Interviewer: An arginine stands out on a loop at this site, alongside phenylalanines and acidic side chains. The target is a SUKH-4 immunity protein from Streptomyces, and the binder is a nanobody.

The target sequence is: MAVENGESELIVPDGFFAYRALDAAERVSTETGRSLIRFGVIGRATSVFWDEGSGVVLSGLDSDQVTVVNASIGQFRDCVTRLADLMPFYSEDSDHEEWEAAARRVQEVICEVDAEAYREGAFWYEFRWDVSMGDAAGVVDE

The starting nanobody is: QVQLVESGGGLVQVGGSLRLSCVVSGSSFSRAEMGWYRQAPGKRREMVADIDSNGKTNYAGSVKGRFTISRDNAKKTSYLQMNNVKPEDTGVYYCRLERFFFYWGQGTQVTVSS

Backbone model:
Amino acid sequence: MAVENGESELIVPDGFFAYRALDAAERVSTETGRSLIRFGVIGRATSVFWDEGSGVVLSGLDSDQVTVVNASIGQFRDCVTRLADLMPFYSEDSDHEEWEAAARRVQEVICEVDAEAYREGAFWYEFRWDVSMGDAAGVVDE
Amino acid sequence: QVQLVESGGGLVQVGGSLRLSCVVSGSSFSRAEMGWYRQAPGKRREMVADIDSNGKTNYAGSVKGRFTISRDNAKKTSYLQMNNVKPEDTGVYYCRLERFFFYWGQGTQVTVSS
Repeated sequence: MAVENGESELIVPDGFFAYRALDAAERVSTETGRSLIRFGVIGRATSVFWDEGSGVVLSGLDSDQVTVVNASIGQFRDCVTRLADLMPFYSEDSDHEEWEAAARRVQEVICEVDAEAYREGAFWYEFRWDVSMGDAAGVVDE
Repeated sequence: QVQLVESGGGLVQVGGSLRLSCVVSGSSFSRAEMGWYRQAPGKRREMVADIDSNGKTNYAGSVKGRFTISRDNAKKTSYLQMNNVKPEDTGVYYCRLERFFFYWGQGTQVTVSS
């Protein structure tokens, strides 16, 4: 009930971070027997899951190959909200120094909200990496 | 800095075939979802096909069985093979790169002649 009603809904600024809450959350069992709740997507292919047992938020293309996002749904929402407040990170005309400066601000936010979330190979580490490479100058979806 | 350049568009007869290419310059190709969209004059842009970084594909119902999306990570290129084309396939075809952020190409015109 609570997972389906509002805690999986996030308001995200248009055209910048493509998170969308699913209309109805979906229970998914993994090959190892974990029970996950798929409550959102990023773009078209990346799913966002909640592990009811641990409270952890996970993401991946496949429920059996996931990486950690945040220790809780509340922290996930806080990261997304605070990062949206940093928009725009930079523009198409920005240089690598501006990319790296934005990436450092992103990392600071993530670490303030959820210190354990920033790990090599994990969701927010990959996000910071993409920001540092200039990828956050993307076009707004129409 | 990610850039997408489509090529391979042009005039093709009904029932014919055409292959579109999208070359990506940027560091995120192998981890990104690639897609192809199209827009006919006066219509909204619609999804045609997409392929994720694991190679799993999805197609619009109107093209399933006729079009094939593929990718070559070494060449940073996405392909759309269009077979048995119909007049309703006419439009500007756009490639799209997606992971955390979005990029569109400038588009390539496909015109199916009767």

How do they meet?

Designer: That arginine is the target's Arg44, which forms a salt bridge with binder Asp50. The binder's CDR3 loop lays Phe100 and Phe101 against the target's phenylalanines. Numbering runs sequentially along each chain, without an antibody scheme. All structures and outcomes here are computed, and only experiments could confirm them.

Interviewer: The starting design is the current lead. What does E33W+E98F+F100Y+F102I do to it?

Designer: Binder Glu33 and Glu98 hydrogen-bond to the backbone of the target's Arg44 loop, Phe100 lies against target Phe123 and Phe127, and Phe102 meets target Ala18. The mutant is strongly disfavored by the calculation. No reliable pose emerges, but replacing both glutamates with bulky rings plausibly costs those hydrogen bonds.

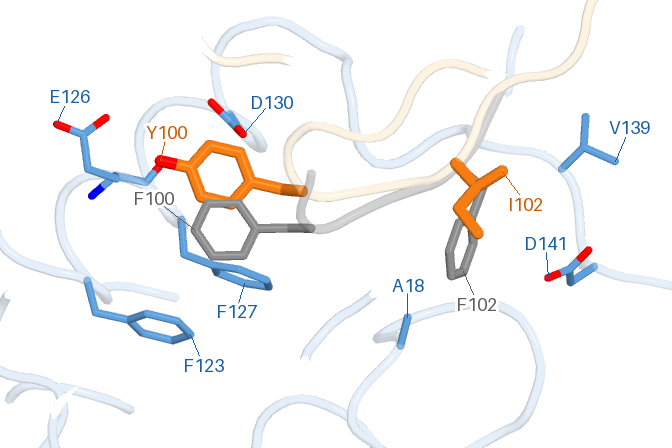
F100Y and F102I overlaid on the earlier pose near target Phe123 and Val139, with old side chains gray, new ones orange and target residues blue. Throughout, dashed lines are the polar contacts of just the one model drawn; some don't hold up in repeat predictions, and the text doesn't count them.

Interviewer: How about S28Y+R96H+R99H+F101L?

Designer: Binder Ser28 hydrogen-bonds to target Asp135, the two arginines pair with target acids, and Phe101 rests on target Phe89 and Phe127. The modelled interface deteriorates sharply. The binder's placement becomes uncertain. Histidine is shorter than arginine and mostly neutral, so lost salt bridges may contribute.

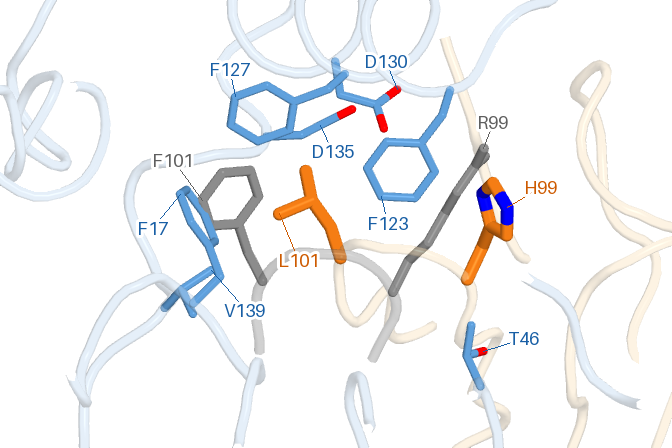
F101L and R99H with target Phe17, Phe127 and Asp130.

Interviewer: And E33F+N54I+F100M?

Designer: Binder Glu33 touches target Arg44 and Ala45, Asn54 meets target Leu61, and Phe100 sits among the target's rings. This mutant is inferior by the score. Its contacts cannot be trusted, though flexible methionine may fill an aromatic site less well than a flat ring.

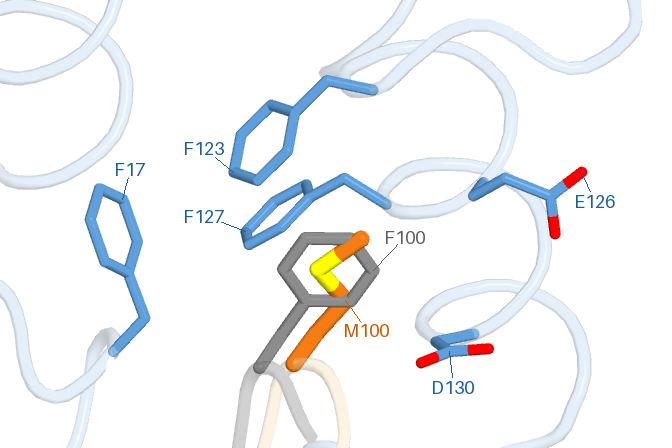
F100M with target Phe17, Phe123 and Phe127.

Interviewer: What happens with R31A+E33L+R96H+F101L?

Designer: Binder Arg31 and Arg96 pair with target Glu126 and Asp141, Glu33 bonds to target Ala45, and Phe101 contacts target Phe127. The calculation heavily disfavors it. There is no dependable pose, and the loss of three charges and a ring together leaves the cause open.

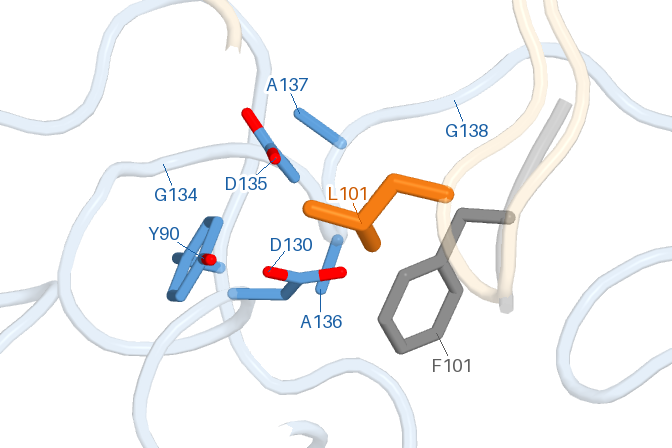
F101L overlaid on the earlier pose, near target Asp135 and Ala136.

Interviewer: What about R31E+E98N?

Designer: Binder Arg31 has its salt bridge to target Glu126, while Glu98 bonds to the backbone of target Gly43 and Arg44. The modelled interface deteriorates. The new arrangement is unclear, but an acid facing target Glu126 would be expected to repel it.

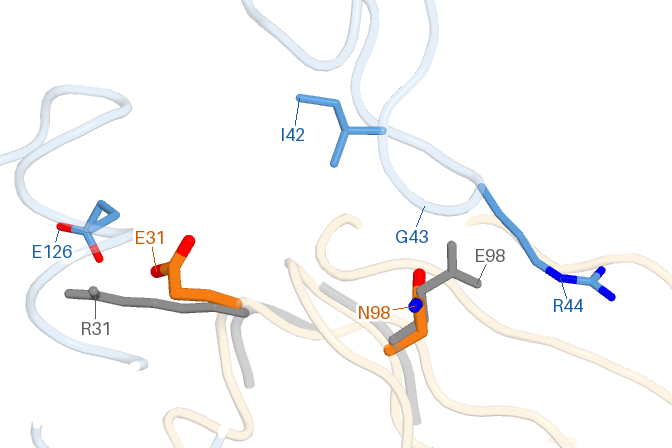
E98N and R31E with target Gly43, Arg44 and Glu126.

Interviewer: How does R31K+F101G fare?

Designer: Binder Arg31 pairs with target Glu126, and Phe101 covers target Phe89, Phe127 and Val131. By the score, it is far inferior. No pose is convincing. Lysine keeps the charge whereas glycine removes the whole side chain, so I suspect the missing ring.

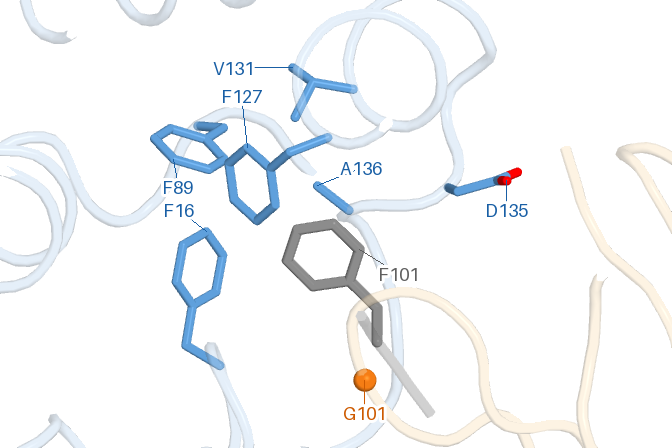
F101G overlaid on the earlier pose, near target Phe89, Phe127 and Val131.

Interviewer: And R31K+E33S?

Designer: The same arginine changes, along with binder Glu33, which leans on target Arg44 and bonds to the target's Ala45 backbone. The calculation favors this mutant, making it the current lead. Lys31 keeps the salt bridge, Ser33 only grazes target Ala45, and binder Phe101 gains contact with target Val140. A small serine may ease crowding, though neither swap is isolated. Since lysine is tolerated, glycine looks more responsible for the previous result.

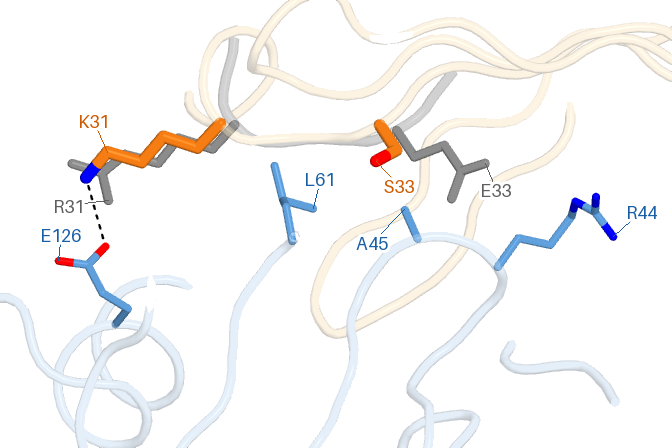
E33S and R31K with target Arg44, Ala45 and Glu126.

Interviewer: From that lead, what does K31V+F101L+F102Y do?

Designer: Binder Lys31 pairs with target Glu126, Phe101 touches target Phe127 and Val140, and Phe102 shares a backbone hydrogen bond with target Val139. The modelled interface deteriorates greatly. The pose is unresolved, but valine cannot make a salt bridge, and leucine probably covers less surface than the ring.

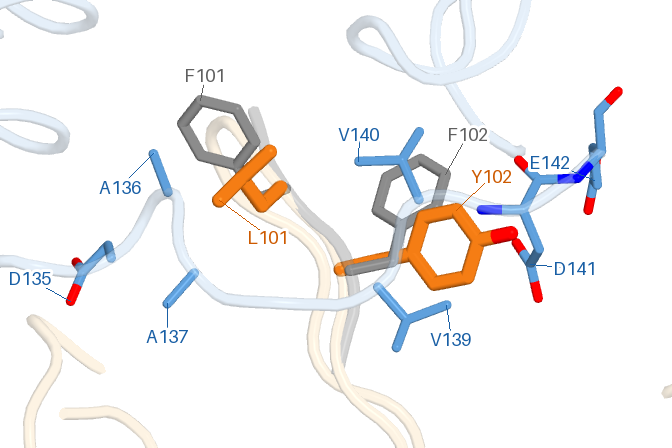
F102Y and F101L overlaid on the earlier pose, near target Val139 and Val140.

Interviewer: What comes of N54F+R96S+F100Y?

Designer: Binder Asn54 touches target Leu61 and hydrogen-bonds to target Gln65, Arg96 now just brushes target Asp141, and Phe100 occupies its aromatic site. The mutant is far inferior by the score. Without a trustworthy pose, I can only suggest the lost asparagine bond or an awkward fit for tyrosine's hydroxyl.

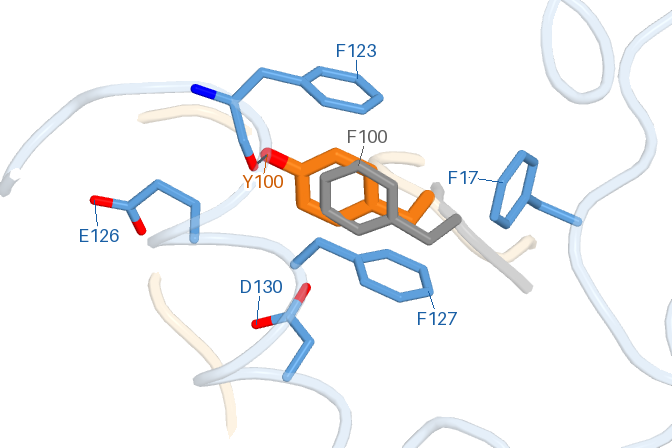
F100Y with target Phe123, Phe127 and Asp130.

Interviewer: And S53D+R99G+F100S?

Designer: Binder Ser53 skims target Leu61, Arg99 bridges target Glu126 and Asp130, and Phe100 lies against those same acids and the nearby rings. This is strongly disfavored by the calculation. The binder finds no clear placement, perhaps because two neighboring anchors on the target helix disappear together.

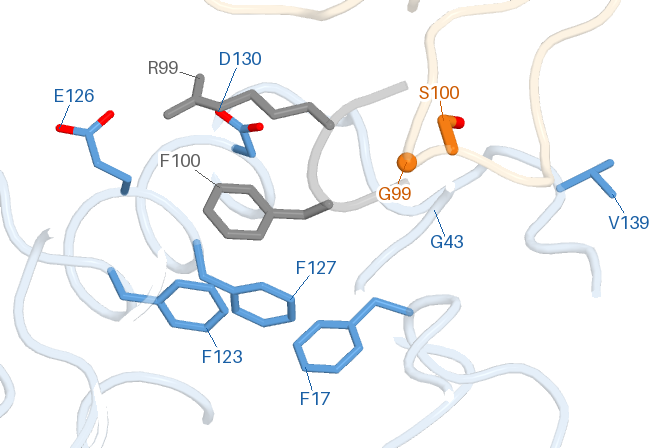
F100S and R99G overlaid on the earlier pose, near target Glu126, Phe127 and Asp130.

Interviewer: What about S27M+R96N+Y103W?

Designer: Binder Ser27 and Arg96 make only glancing contacts, while Tyr103 bonds to the backbone of target Asp135 and Gly138. The modelled interface deteriorates. Met27 stays peripheral, Asn96 bonds to target Arg44, and Trp103 keeps only the Asp135 hydrogen bond. Binder Phe101 and Phe102 lose contact with target Val140 and Gly43, respectively. Those losses may outweigh the gains, including a salt bridge from binder Glu98 to target Arg44.

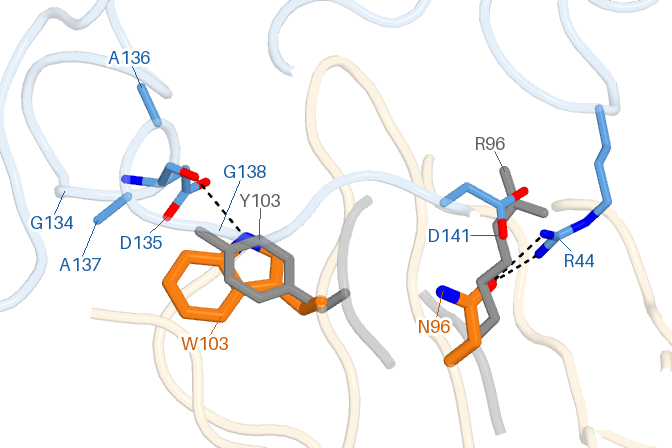
Y103W and R96N with target Arg44, Asp135 and Gly138.

Interviewer: How does S53N+R99K+F100Y compare?

Designer: Binder Ser53 hardly reaches target Leu61, Arg99 pairs with target Glu126 and Asp130, and Phe100's partners include target Phe17. It is inferior by the score. Asn53 remains marginal, and Lys99 pairs only with Asp130. Tyr100 hydrogen-bonds to Asp130 but leaves Phe17, while binder Phe101 loses target Phe127. The new bond apparently fails to repay the lost packing and charge pairing.

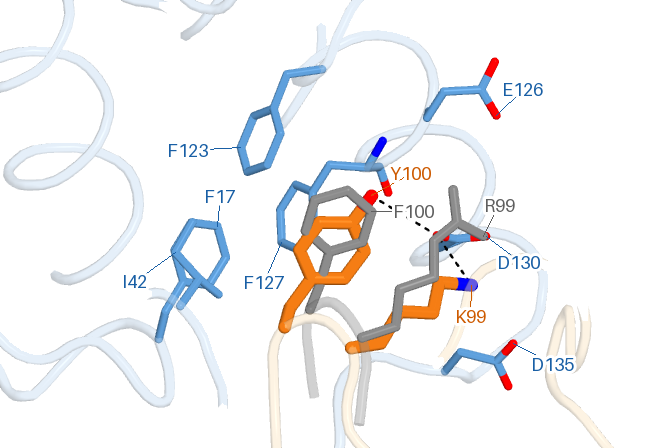
F100Y and R99K with target Phe17, Glu126 and Asp130.

Interviewer: And S28N+S33D+R96H+F100A?

Designer: Binder Ser28, Ser33 and Arg96 touch the target lightly, whereas Phe100 is closely surrounded. The calculation disfavors it by a wide margin. The geometry is uncertain, but alanine would probably leave the ring's space unfilled.

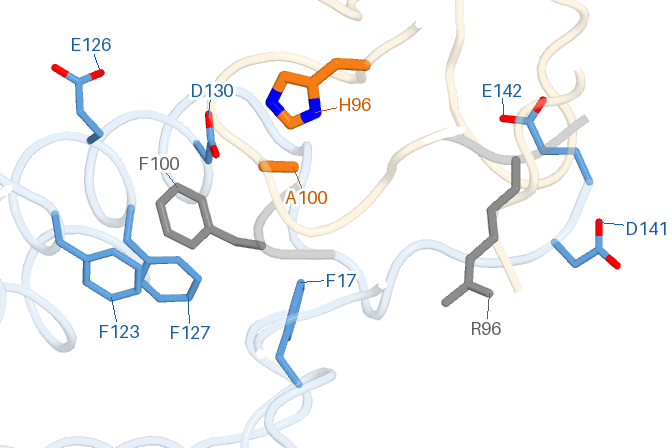
F100A and R96H with target Phe123, Phe127 and Asp141.

Interviewer: What happens with S28T+N58D+F101Y+F102I?

Designer: Binder Ser28 and Asn58 graze target Asp130 and Arg44, Phe101 contacts target Phe127 and Val140, and Phe102 rests on target Ala18. The modelled interface improves, and this becomes the current lead. Asp58 forms a salt bridge with target Arg44, and Tyr101 also reaches target Phe17 and Gly138. Ile102 keeps the backbone bond to target Val139, while Thr28 stays marginal. Both the added charge pair and the altered ring packing could help.

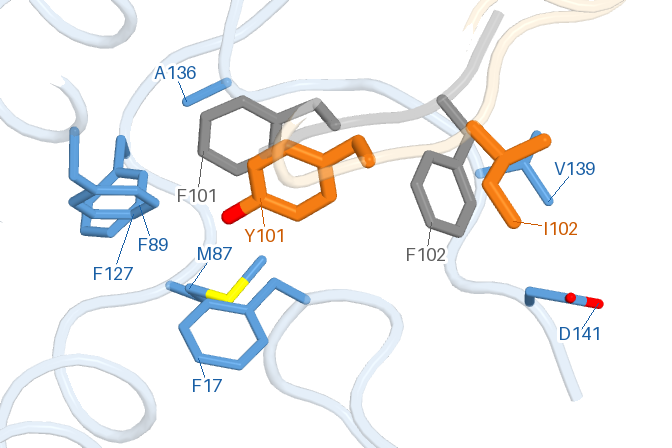
F101Y and F102I with target Phe17, Phe127 and Val139.

Interviewer: From there, what about K31R+Y101I+I102R?

Designer: Binder Lys31 pairs with target Glu126, Tyr101 lies against target Phe17 and Phe127, and Ile102 meets target Ala18. By the score, the mutant is far inferior. It has no reliable pose. Arginine at 31 makes the salt bridge in the starting design, so the CDR3 swaps seem likelier causes.

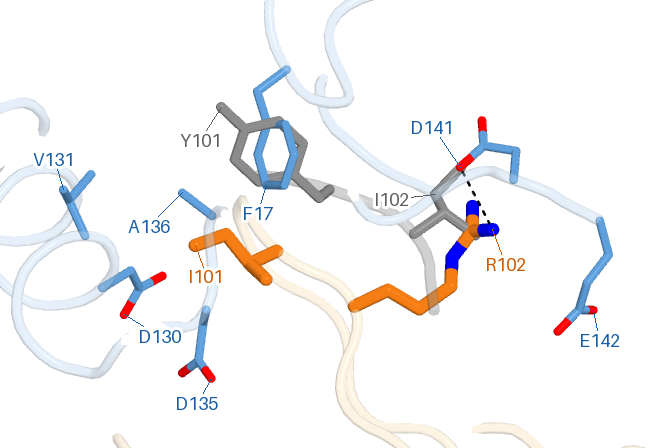
Y101I and I102R with target Phe17, Asp135 and Asp141.

Interviewer: And Y101F+I102P?

Designer: Binder Tyr101 reaches target Phe17 and Val140, and Ile102 bonds backbone to backbone with target Val139. The modelled interface deteriorates severely. Phe101 keeps target Phe127 but loses Phe17 and Val140, and Pro102 scarcely meets Val139. Proline lacks a backbone amide hydrogen and constrains the chain. Since earlier leads carry Phe101, the lost backbone bond is my main suspect.

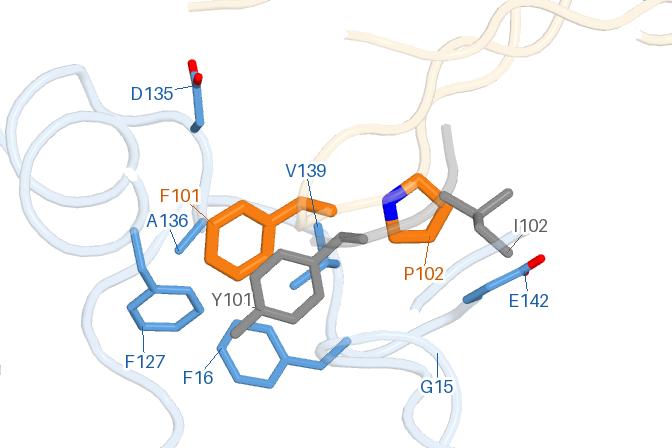
Y101F and I102P with target Phe127, Ala136 and Val139.

Interviewer: How does M34V+D52F+K56I fare?

Designer: Binder Asp52 lies against target Leu61, while Met34 and Lys56 have no lasting target contact. This mutant is superior by the score and becomes the current lead. Phe52 settles on target Ala45, and Val34 and Ile56 still make no consistent contact. A ring may suit that nonpolar patch better than an acid, but the contacts cannot explain any contribution from the other two swaps.

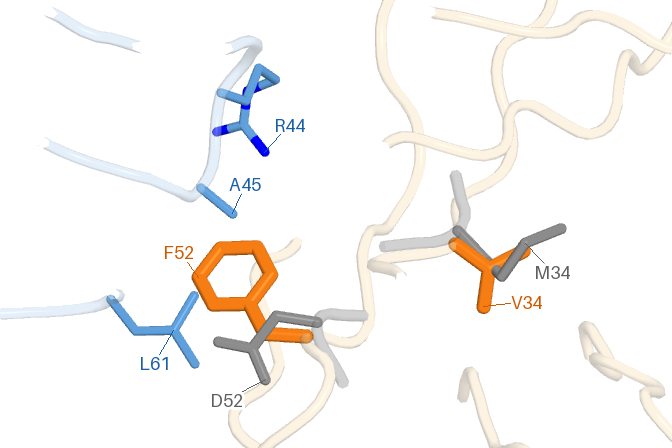
D52F and M34V with target Arg44, Ala45 and Leu61.

Interviewer: What does S27R+D50E+Y101L do?

Designer: Binder Ser27 bonds through its backbone to target Asp135, and Asp50 pairs with target Arg44. Tyr101 touches target Phe17 and Phe127 and now bonds to the target's Phe16 backbone. The calculation strongly disfavors the mutant. Arg27 gains salt bridges to target Glu126 and Asp130, and Glu50 keeps Arg44. However, Leu101 loses Phe127 and the Phe16 bond, and binder Phe100 loses target Phe17 and its backbone bond to target Ala18. Extra charge pairs seem unable to offset a disturbed aromatic core.

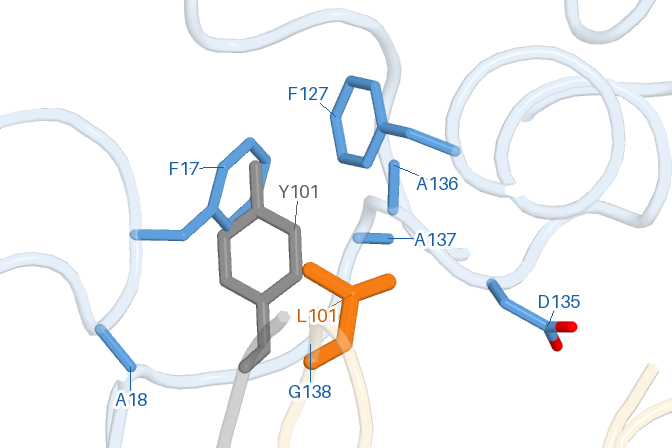
Y101L with target Phe17, Ala18 and Phe127.

Interviewer: Which design comes out best overall?

Designer: The one carrying S28T+R31K+E33S+M34V+D52F+K56I+N58D+F101Y+F102I. It is far superior to the start by the score, and its interface is predicted with confidence.

Its sequence is: QVQLVESGGGLVQVGGSLRLSCVVSGSTFSKASVGWYRQAPGKRREMVADIFSNGITDYAGSVKGRFTISRDNAKKTSYLQMNNVKPEDTGVYYCRLERFYIYWGQGTQVTVSS

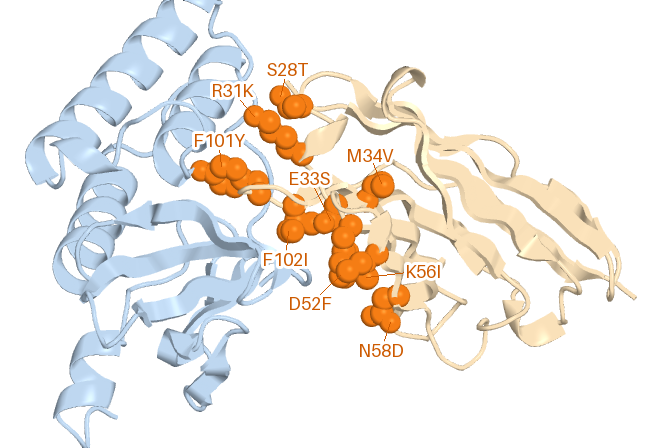
The final complex, with the target pale blue, the binder pale orange and side chains that differ from the start as orange spheres.

Interviewer: So what does this target want from a binder?

Designer: The predictions favor two aromatic rings in CDR3: phenylalanine at 100 against target Phe17, Phe123 and Phe127, and tyrosine at 101, which combines packing with a hydrogen bond to the target backbone. Position 102 accepts isoleucine or phenylalanine, both preserving the backbone bond to target Val139, and binder Tyr103 holds the backbone of target Asp135.

Around that core, they favor matching charges. Binder Lys31 and Arg99 face the acidic helix bearing target Glu126 and Asp130. Binder Asp50 and Asp58 pair with target Arg44, while binder Glu98 bonds to that loop's backbone. Nearby, the best design has a small residue at 33, a nonpolar ring at 52 and an asparagine at 54 that bonds to target Gln65.

The predictions argue against nonaromatic residues at 101, any tested replacement of binder Glu98, Arg99 or Phe100, proline at 102 and loss of the positive charge at 31. Every mutant combines swaps, so these preferences for individual positions remain inferences.